Mutating a nanobody against a Saprospirales protein

The target is an endonuclease domain-containing protein from Saprospirales: MSYKTVLELARWMRTNPTPAEQIFWSKVRNKKFYGLKFYRQYIIEHSNILGSKSFFISDFYCHQGKTIIEIDGDIHHYQMEYDQLREERLIEMEYNILRFENDLVLNNWNAVESELKRKLLL

The starting nanobody, numbered sequentially along its chain, is: EVQLVESGGGQVETGGSLRLSCQASGSTFSMEHSAWFRQRPGKEREFVATISRRGGTTTYGSSVKGRFTISRDNAKSTVYLQMNSLKPEDTAVYYCYALISRLLSWGQGTQVTVSS

Here is the predicted structure of the unmutated complex.
Amino acid sequence: MSYKTVLELARWMRTNPTPAEQIFWSKVRNKKFYGLKFYRQYIIEHSNILGSKSFFISDFYCHQGKTIIEIDGDIHHYQMEYDQLREERLIEMEYNILRFENDLVLNNWNAVESELKRKLLL
Amino acid sequence: EVQLVESGGGQVETGGSLRLSCQASGSTFSMEHSAWFRQRPGKEREFVATISRRGGTTTYGSSVKGRFTISRDNAKSTVYLQMNSLKPEDTAVYYCYALISRLLSWGQGTQVTVSS
Repeated sequence: MSYKTVLELARWMRTNPTPAEQIFWSKVRNKKFYGLKFYRQYIIEHSNILGSKSFFISDFYCHQGKTIIEIDGDIHHYQMEYDQLREERLIEMEYNILRFENDLVLNNWNAVESELKRKLLL
Repeated sequence: EVQLVESGGGQVETGGSLRLSCQASGSTFSMEHSAWFRQRPGKEREFVATISRRGGTTTYGSSVKGRFTISRDNAKSTVYLQMNSLKPEDTAVYYCYALISRLLSWGQGTQVTVSS
């Protein structure tokens, strides 16, 4: 396997989507959400020390409002301190962050849609 | 903060074996998709091996295939690299590169030296 860029490796290291992530994608892919383009498993370089690049990998991203969308499940319960530090760094990079719980995406898309509209279209 | 910590490096003779470990520290986070890289003297970092989060998918660089085995113990949040039939050209700093909770980052590296 050729190692040309750390970005190419980061793309390989993406995880399989959860059921909630699959539902979210089904609602927003192909510009179905008000013509906006969403990306999944979006890779953000946050440091580069002597060519040793490190990345954040977000669940979804929309260029409108420079907005990261994350669908949190059990990770939210066990990783609150890490999530706060990561979130602070993303905010320093001028990203906006929307978080939804798995259950909300799975069971109440209307609530997710309302929040997306408020943040992305207004 | 979560850090990746490699261990198990050292000096070994040609034909010998070593087992490297990589573990996430400072948290109970699980390592997800993970990889080993190495940097030989005067060379750029090169890919060694990958393992998927659940261990079902592995790949290897051509120069190590058949000699190295990547594995994981998710109960211990640890990824391993078993290195057999070591050669002098395997001398390098070995780095863990792993995804932990939406962060993909490097360990600090562990030196492996294979003497003639």

All structures and binding effects here are computed predictions, not experimental measurements.

What do I51L, R102D and S105A do to the nanobody? Computed binding drops sharply, and the mutant has no reliable placement. In the parent sequence, Arg102 in the CDR3 loop forms salt bridges with target Asp59, Glu70 and Asp72, while Ile51 and Ser105 only graze the target. That acidic cluster probably repels aspartate, though the mutations are not tested separately.

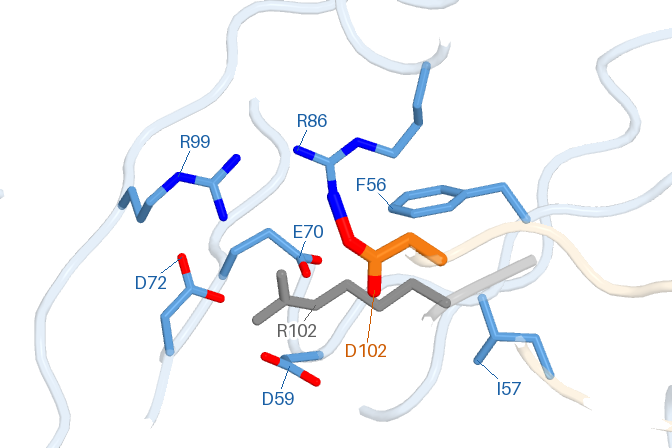
R102D near target Asp59, Glu70 and Asp72, with the old side chain gray, the new one orange and target residues blue. Each close-up shows one of several predicted models, with close polar atoms joined by dashes; only those that persist from model to model count as bonds in the text.

How about T59M, L103V and L104D? This mutant is predicted to bind far worse and cannot be placed with confidence. Binder Leu103 had rested against target His46, Phe56 and Tyr82, and Leu104 against target Ala10, Met13, Phe55 and Ile57. Burying a charge in the latter, oily patch is likely costly.

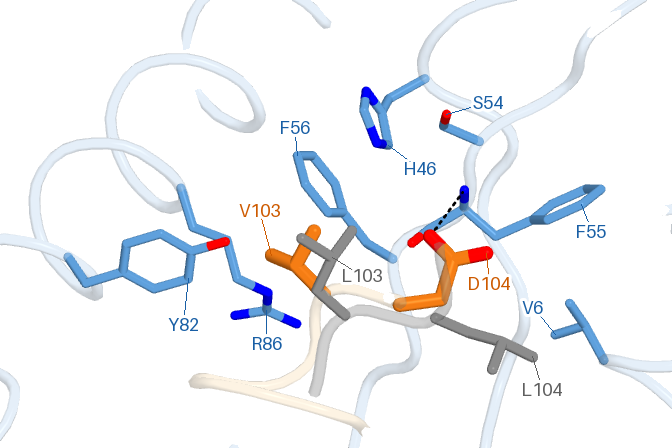
L104D and L103V near target His46, Phe55, Phe56 and Tyr82.

What follows from T28G, S101R and L103F? Computed binding goes up, making this the parent sequence. Binder Arg101 trades serine's hydrogen bond to target Gln79 for salt bridges with Asp72 and Asp83. The larger Phe103 keeps target His46 and Phe56 and reaches Arg86 and Leu90, while Gly28 stays peripheral. Both charge pairing and fuller packing may contribute.

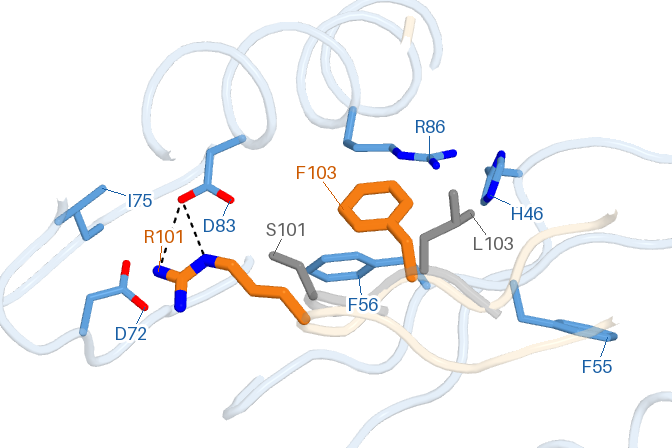
L103F and S101R near target His46, Phe56, Asp72 and Asp83.

Where do T57S, R102I and F103S lead? Predicted binding falls steeply, with no trustworthy pose. Isoleucine cannot reproduce binder Arg102's salt bridges, and serine is probably too small to replace the ring lying against target His46 and Phe56.

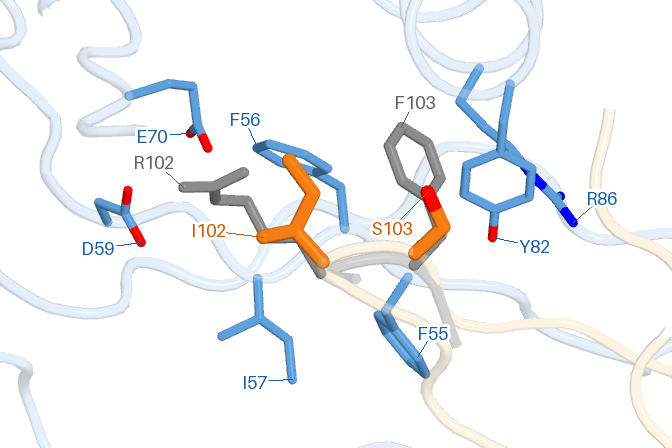
R102I and F103S, laid onto the earlier design's pose, near target Phe56, Asp59 and Glu70.

What happens with S30F, T50V and T57R? The mutant is predicted to bind better and becomes the parent sequence. In CDR2, Arg57 hydrogen-bonds to target Asn16, where threonine had no lasting contact, and Val50 stays against target Trp12. Phe30 finds no steady partner. The pose also shifts, and binder Thr59 gains a hydrogen bond to target Trp12, so the benefit may be spread out.

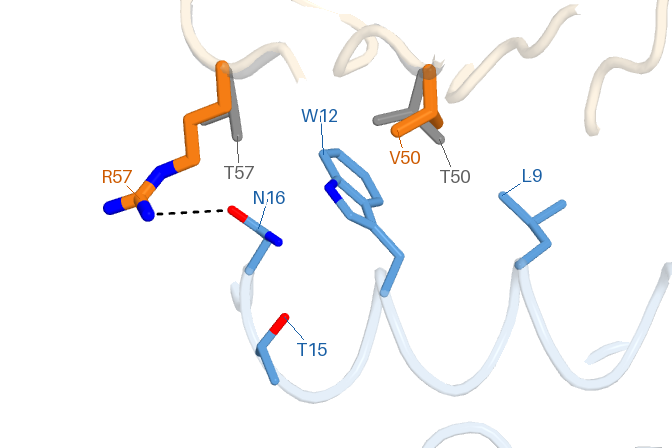
T50V and T57R near target Trp12 and Asn16, with the old binder laid onto the new pose.

How do R101S, R102Y and F103L fare? Computed binding goes far down. In a different pose, binder Tyr102 lies against target Ser54, Phe56 and Arg89, and arginine's salt bridges are gone. Binder Ser101 and Leu103 hardly engage. The original trio apparently holds CDR3 in position.

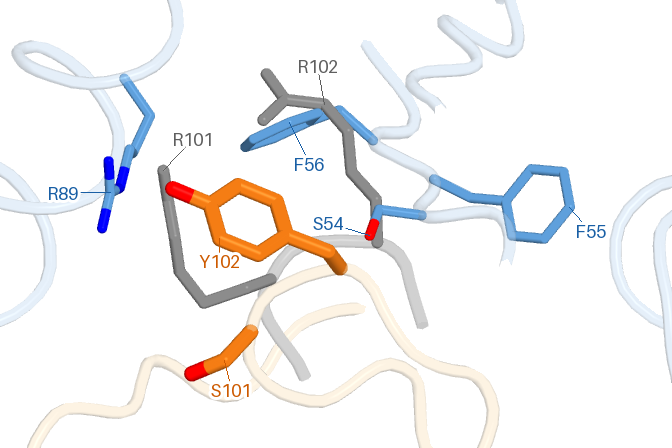
R102Y and R101S near target Ser54, Phe56 and Arg89, with the old binder laid onto the new pose.

What about F29L, L99N and F103Y? Binding is predicted to be much worse, and no dependable pose emerges. Binder Leu99 had nestled against target Leu9, Met13 and Ile57, a hydrophobic surface that probably suits asparagine poorly. Losing the Phe29 ring or adding a hydroxyl at 103 could also hurt.

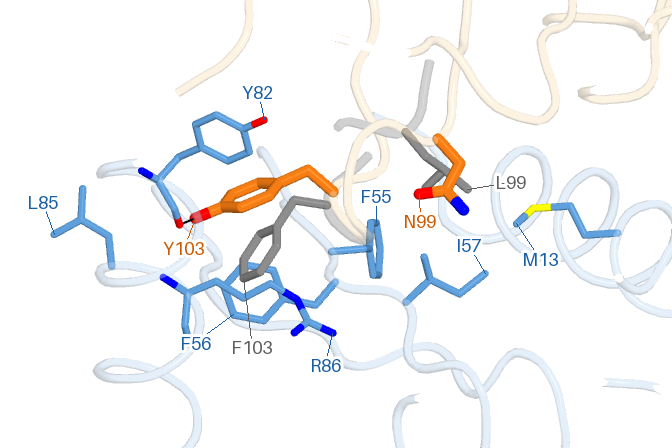
F103Y and L99N near target Met13, Phe56 and Ile57.

How does the nanobody respond to V50A, R57K and Y97I? Computed binding goes down. Lys57 still touches target Asn16 but lacks arginine's hydrogen bond, Ile97 keeps target Met1 but loses Thr5, and Ala50 still meets target Trp12. The smaller side chains seem to thin the interface.

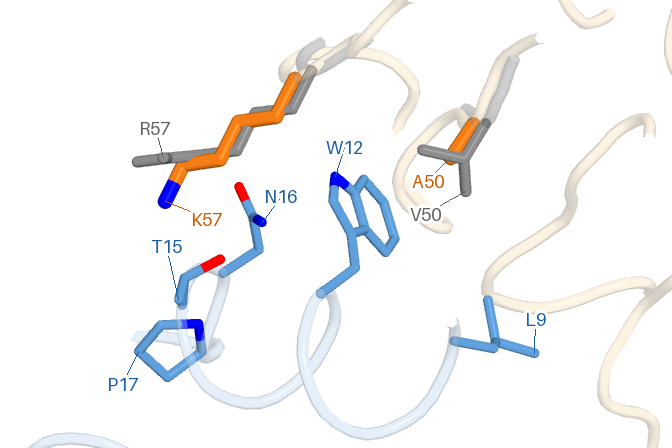
R57K and V50A near target Trp12 and Asn16.

What comes of V50L, T59W and Y97W? The mutant is predicted to bind far worse, with its placement uncertain. Binder Val50 and Thr59 already touched target Trp12, and Tyr97 touched target Met1 and Thr5. All three side chains grow, so crowding is plausible.

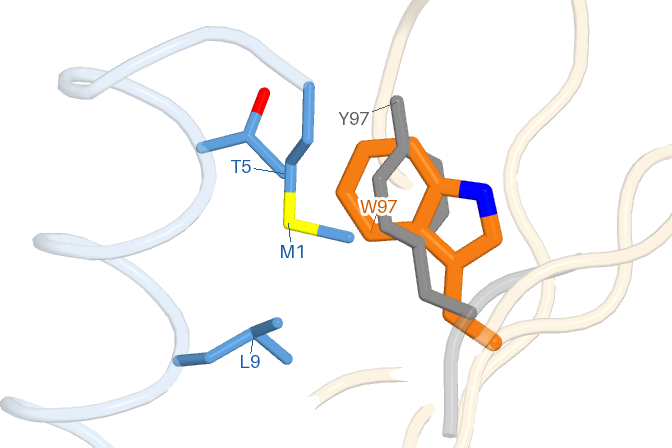
Y97W near target Met1, Thr5 and Leu9.

And F29Y, M31L and G56D? Computed binding rises, and this mutant takes over as the parent sequence. In CDR1, Tyr29 lies against target Gln79 and Tyr82 just as phenylalanine did, and neighboring Phe30 now reaches target Tyr78. Binder positions 31 and 56 make no stable contact before or after, so the contacts explain little of the gain.

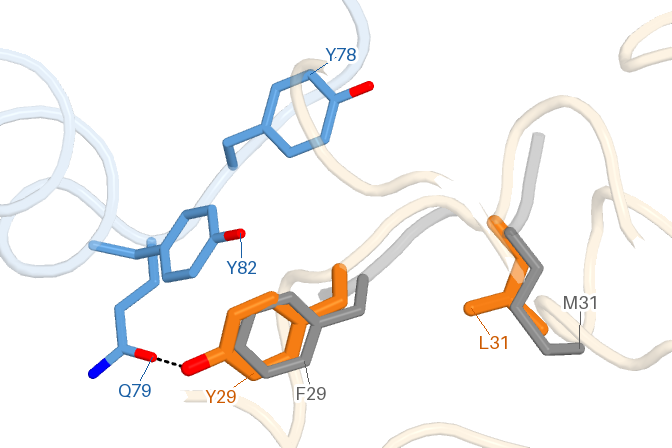
F29Y and M31L near target Tyr78, Gln79 and Tyr82.

What is the effect of E32R, T59V and F103Y? Predicted binding is far worse. Binder Val59 loses threonine's hydrogen bond to target Trp12, and Arg32 only brushes target Thr15. Tyr103 hydrogen-bonds to the backbone of target Glu87 but gives up Leu90. The pose shifts, and binder Glu44 loses its salt bridge to target Lys4. Accommodating the new hydroxyl may cost more than its bond returns.

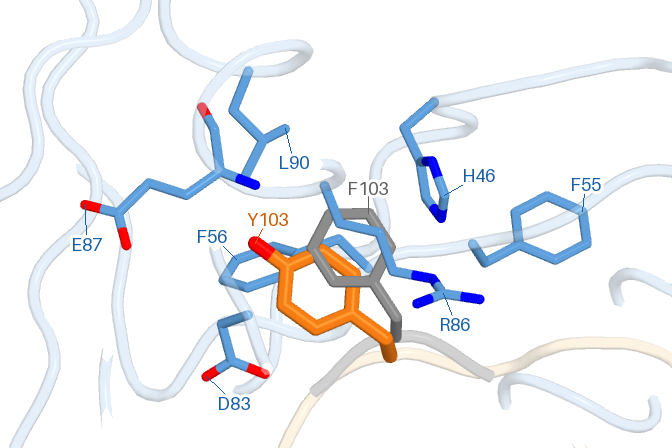
F103Y near target His46, Phe56, Glu87 and Leu90.

How do F30L, Y97S and L104Q turn out? Computed binding goes down a long way. Binder Leu30 loses target Tyr78, and Ser97 loses target Met1 and Thr5. Gln104 keeps the backbone hydrogen bond with target Phe55 but no longer touches Met1. Lost nonpolar packing is the likely cause.

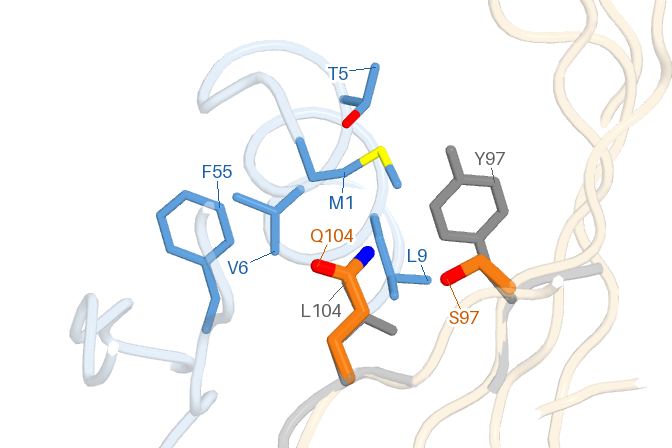
L104Q and Y97S near target Met1, Thr5, Val6 and Phe55.

What do H33N, R54A and T59S bring? Computed binding is about level, and the parent sequence stays. Binder Asn33 keeps target Met13 but loses Trp12, while Ser59 preserves the hydrogen bond to that tryptophan. Binder position 54 has no steady partner either way.

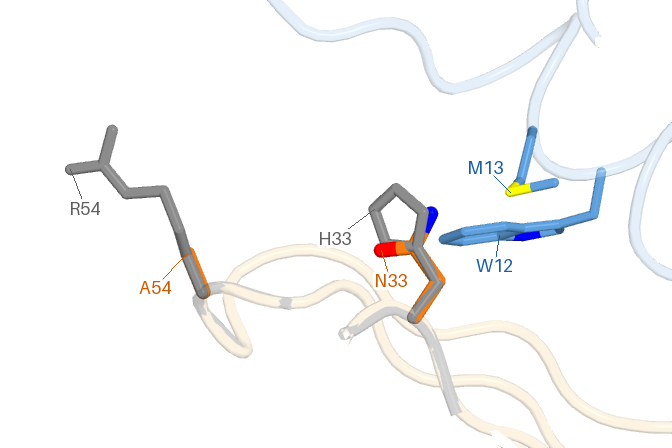
H33N and R54A near target Trp12 and Met13.

What if H33N and T59S come with R53Q? Again predicted binding hardly moves, and the parent sequence is kept. Binder position 53 makes no lasting contact, Asn33 keeps target Met13, and Ser59 still bonds to target Trp12. A small hydroxyl side chain appears sufficient at 59.

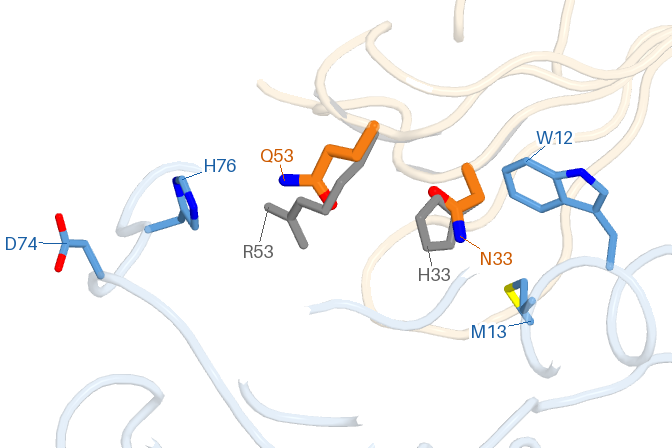
H33N and R53Q near target Trp12, Met13, Asp74 and His76.

Where do F30I, R101S and R102K take the design? It is predicted to bind worse. Binder Lys102 bridges to target Asp59 and Glu70 but misses Asp72 and the Ile71 backbone. Ser101 replaces a salt bridge to target Asp83 with a hydrogen bond, and Ile30 contacts target His76 and Gln79 instead of Tyr78. Arginine's broad charged end probably spans the acidic cluster better than lysine's single amine.

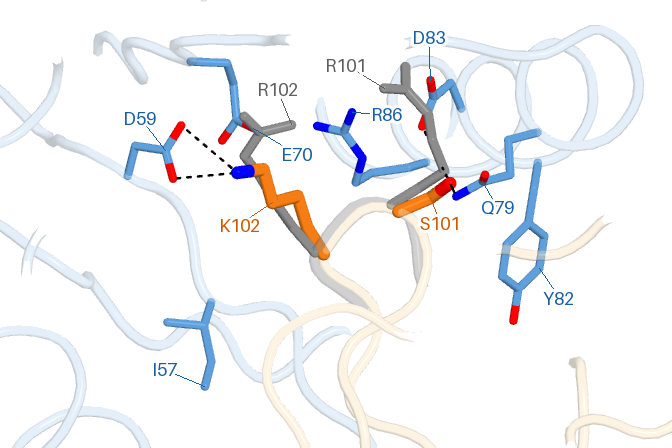
R102K and R101S near target Asp59, Glu70, Gln79 and Asp83.

What results from Y29F, F103Y and L104F? Computed binding falls heavily, leaving no credible pose. Binder Leu104 had fitted against target Met1 and Val6, where a rigid ring may be awkward. Every mutant carrying Tyr103 is predicted to bind far worse, though it never appears alone.

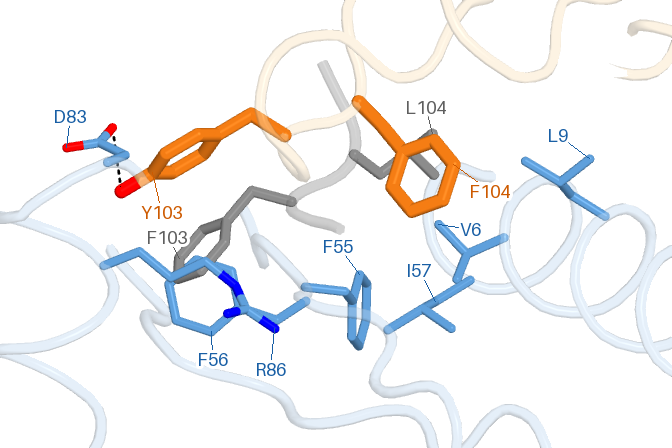
F103Y and L104F near target Val6, Phe55, Phe56 and Arg86.

How about V50T, R101S and R102Y? This mutant is predicted to bind much worse and cannot be reliably placed. It removes both CDR3 arginines, which had paired with target Asp59, Glu70, Asp72 and Asp83. That probably matters more than the return of threonine at binder position 50.

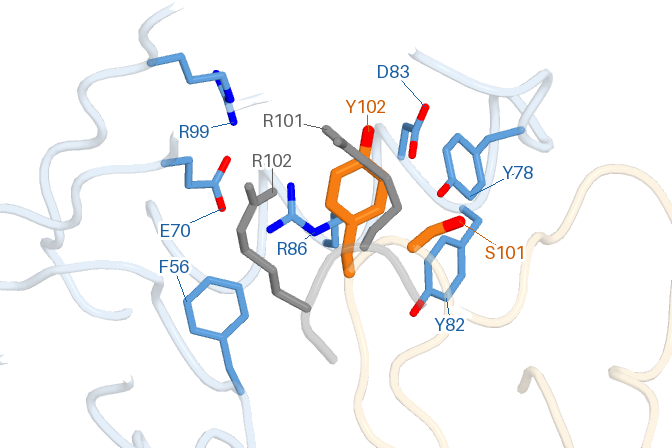
R102Y and R101S, laid onto the earlier design's pose, near target Glu70, Tyr82 and Asp83.

The best design carries T28G, F29Y, S30F, M31L, T50V, G56D, T57R, S101R and L103F, and is predicted to bind far better than the start: EVQLVESGGGQVETGGSLRLSCQASGSGYFLEHSAWFRQRPGKEREFVAVISRRGDRTTYGSSVKGRFTISRDNAKSTVYLQMNSLKPEDTAVYYCYALIRRFLSWGQGTQVTVSS

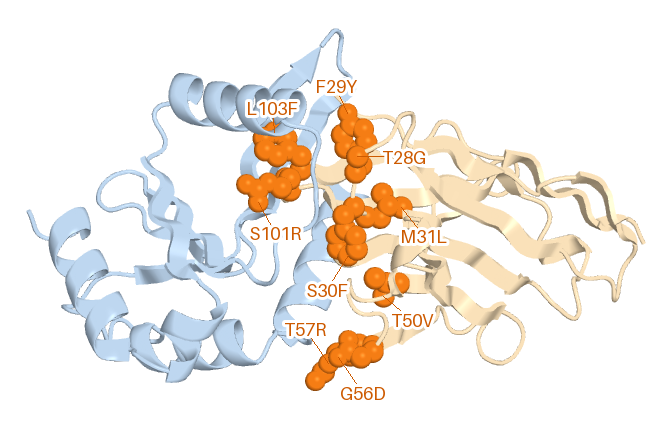
The whole final complex, with the target pale blue, the binder pale orange and side chains that differ from the start as orange spheres.

The predictions favor an interface carried by CDR3, although no mutation is tested alone. Binder Arg101 and Arg102 meet the target's acidic residues, and Phe103 fits against target His46, Phe56, Arg86 and Leu90. Binder Tyr97, Leu99 and Leu104 cover the largely nonpolar surface around the target's first helix. Support comes from aromatic rings at binder positions 29 and 30, a compact Val50 and a small hydroxyl side chain at 59 beside target Trp12, and Arg57 reaching target Asn16. The predictions disfavor replacing binder Arg102, even with lysine, putting tyrosine or a small residue at 103, making 99 or 104 polar, shrinking 97, or adding bulk together at 50, 59 and 97.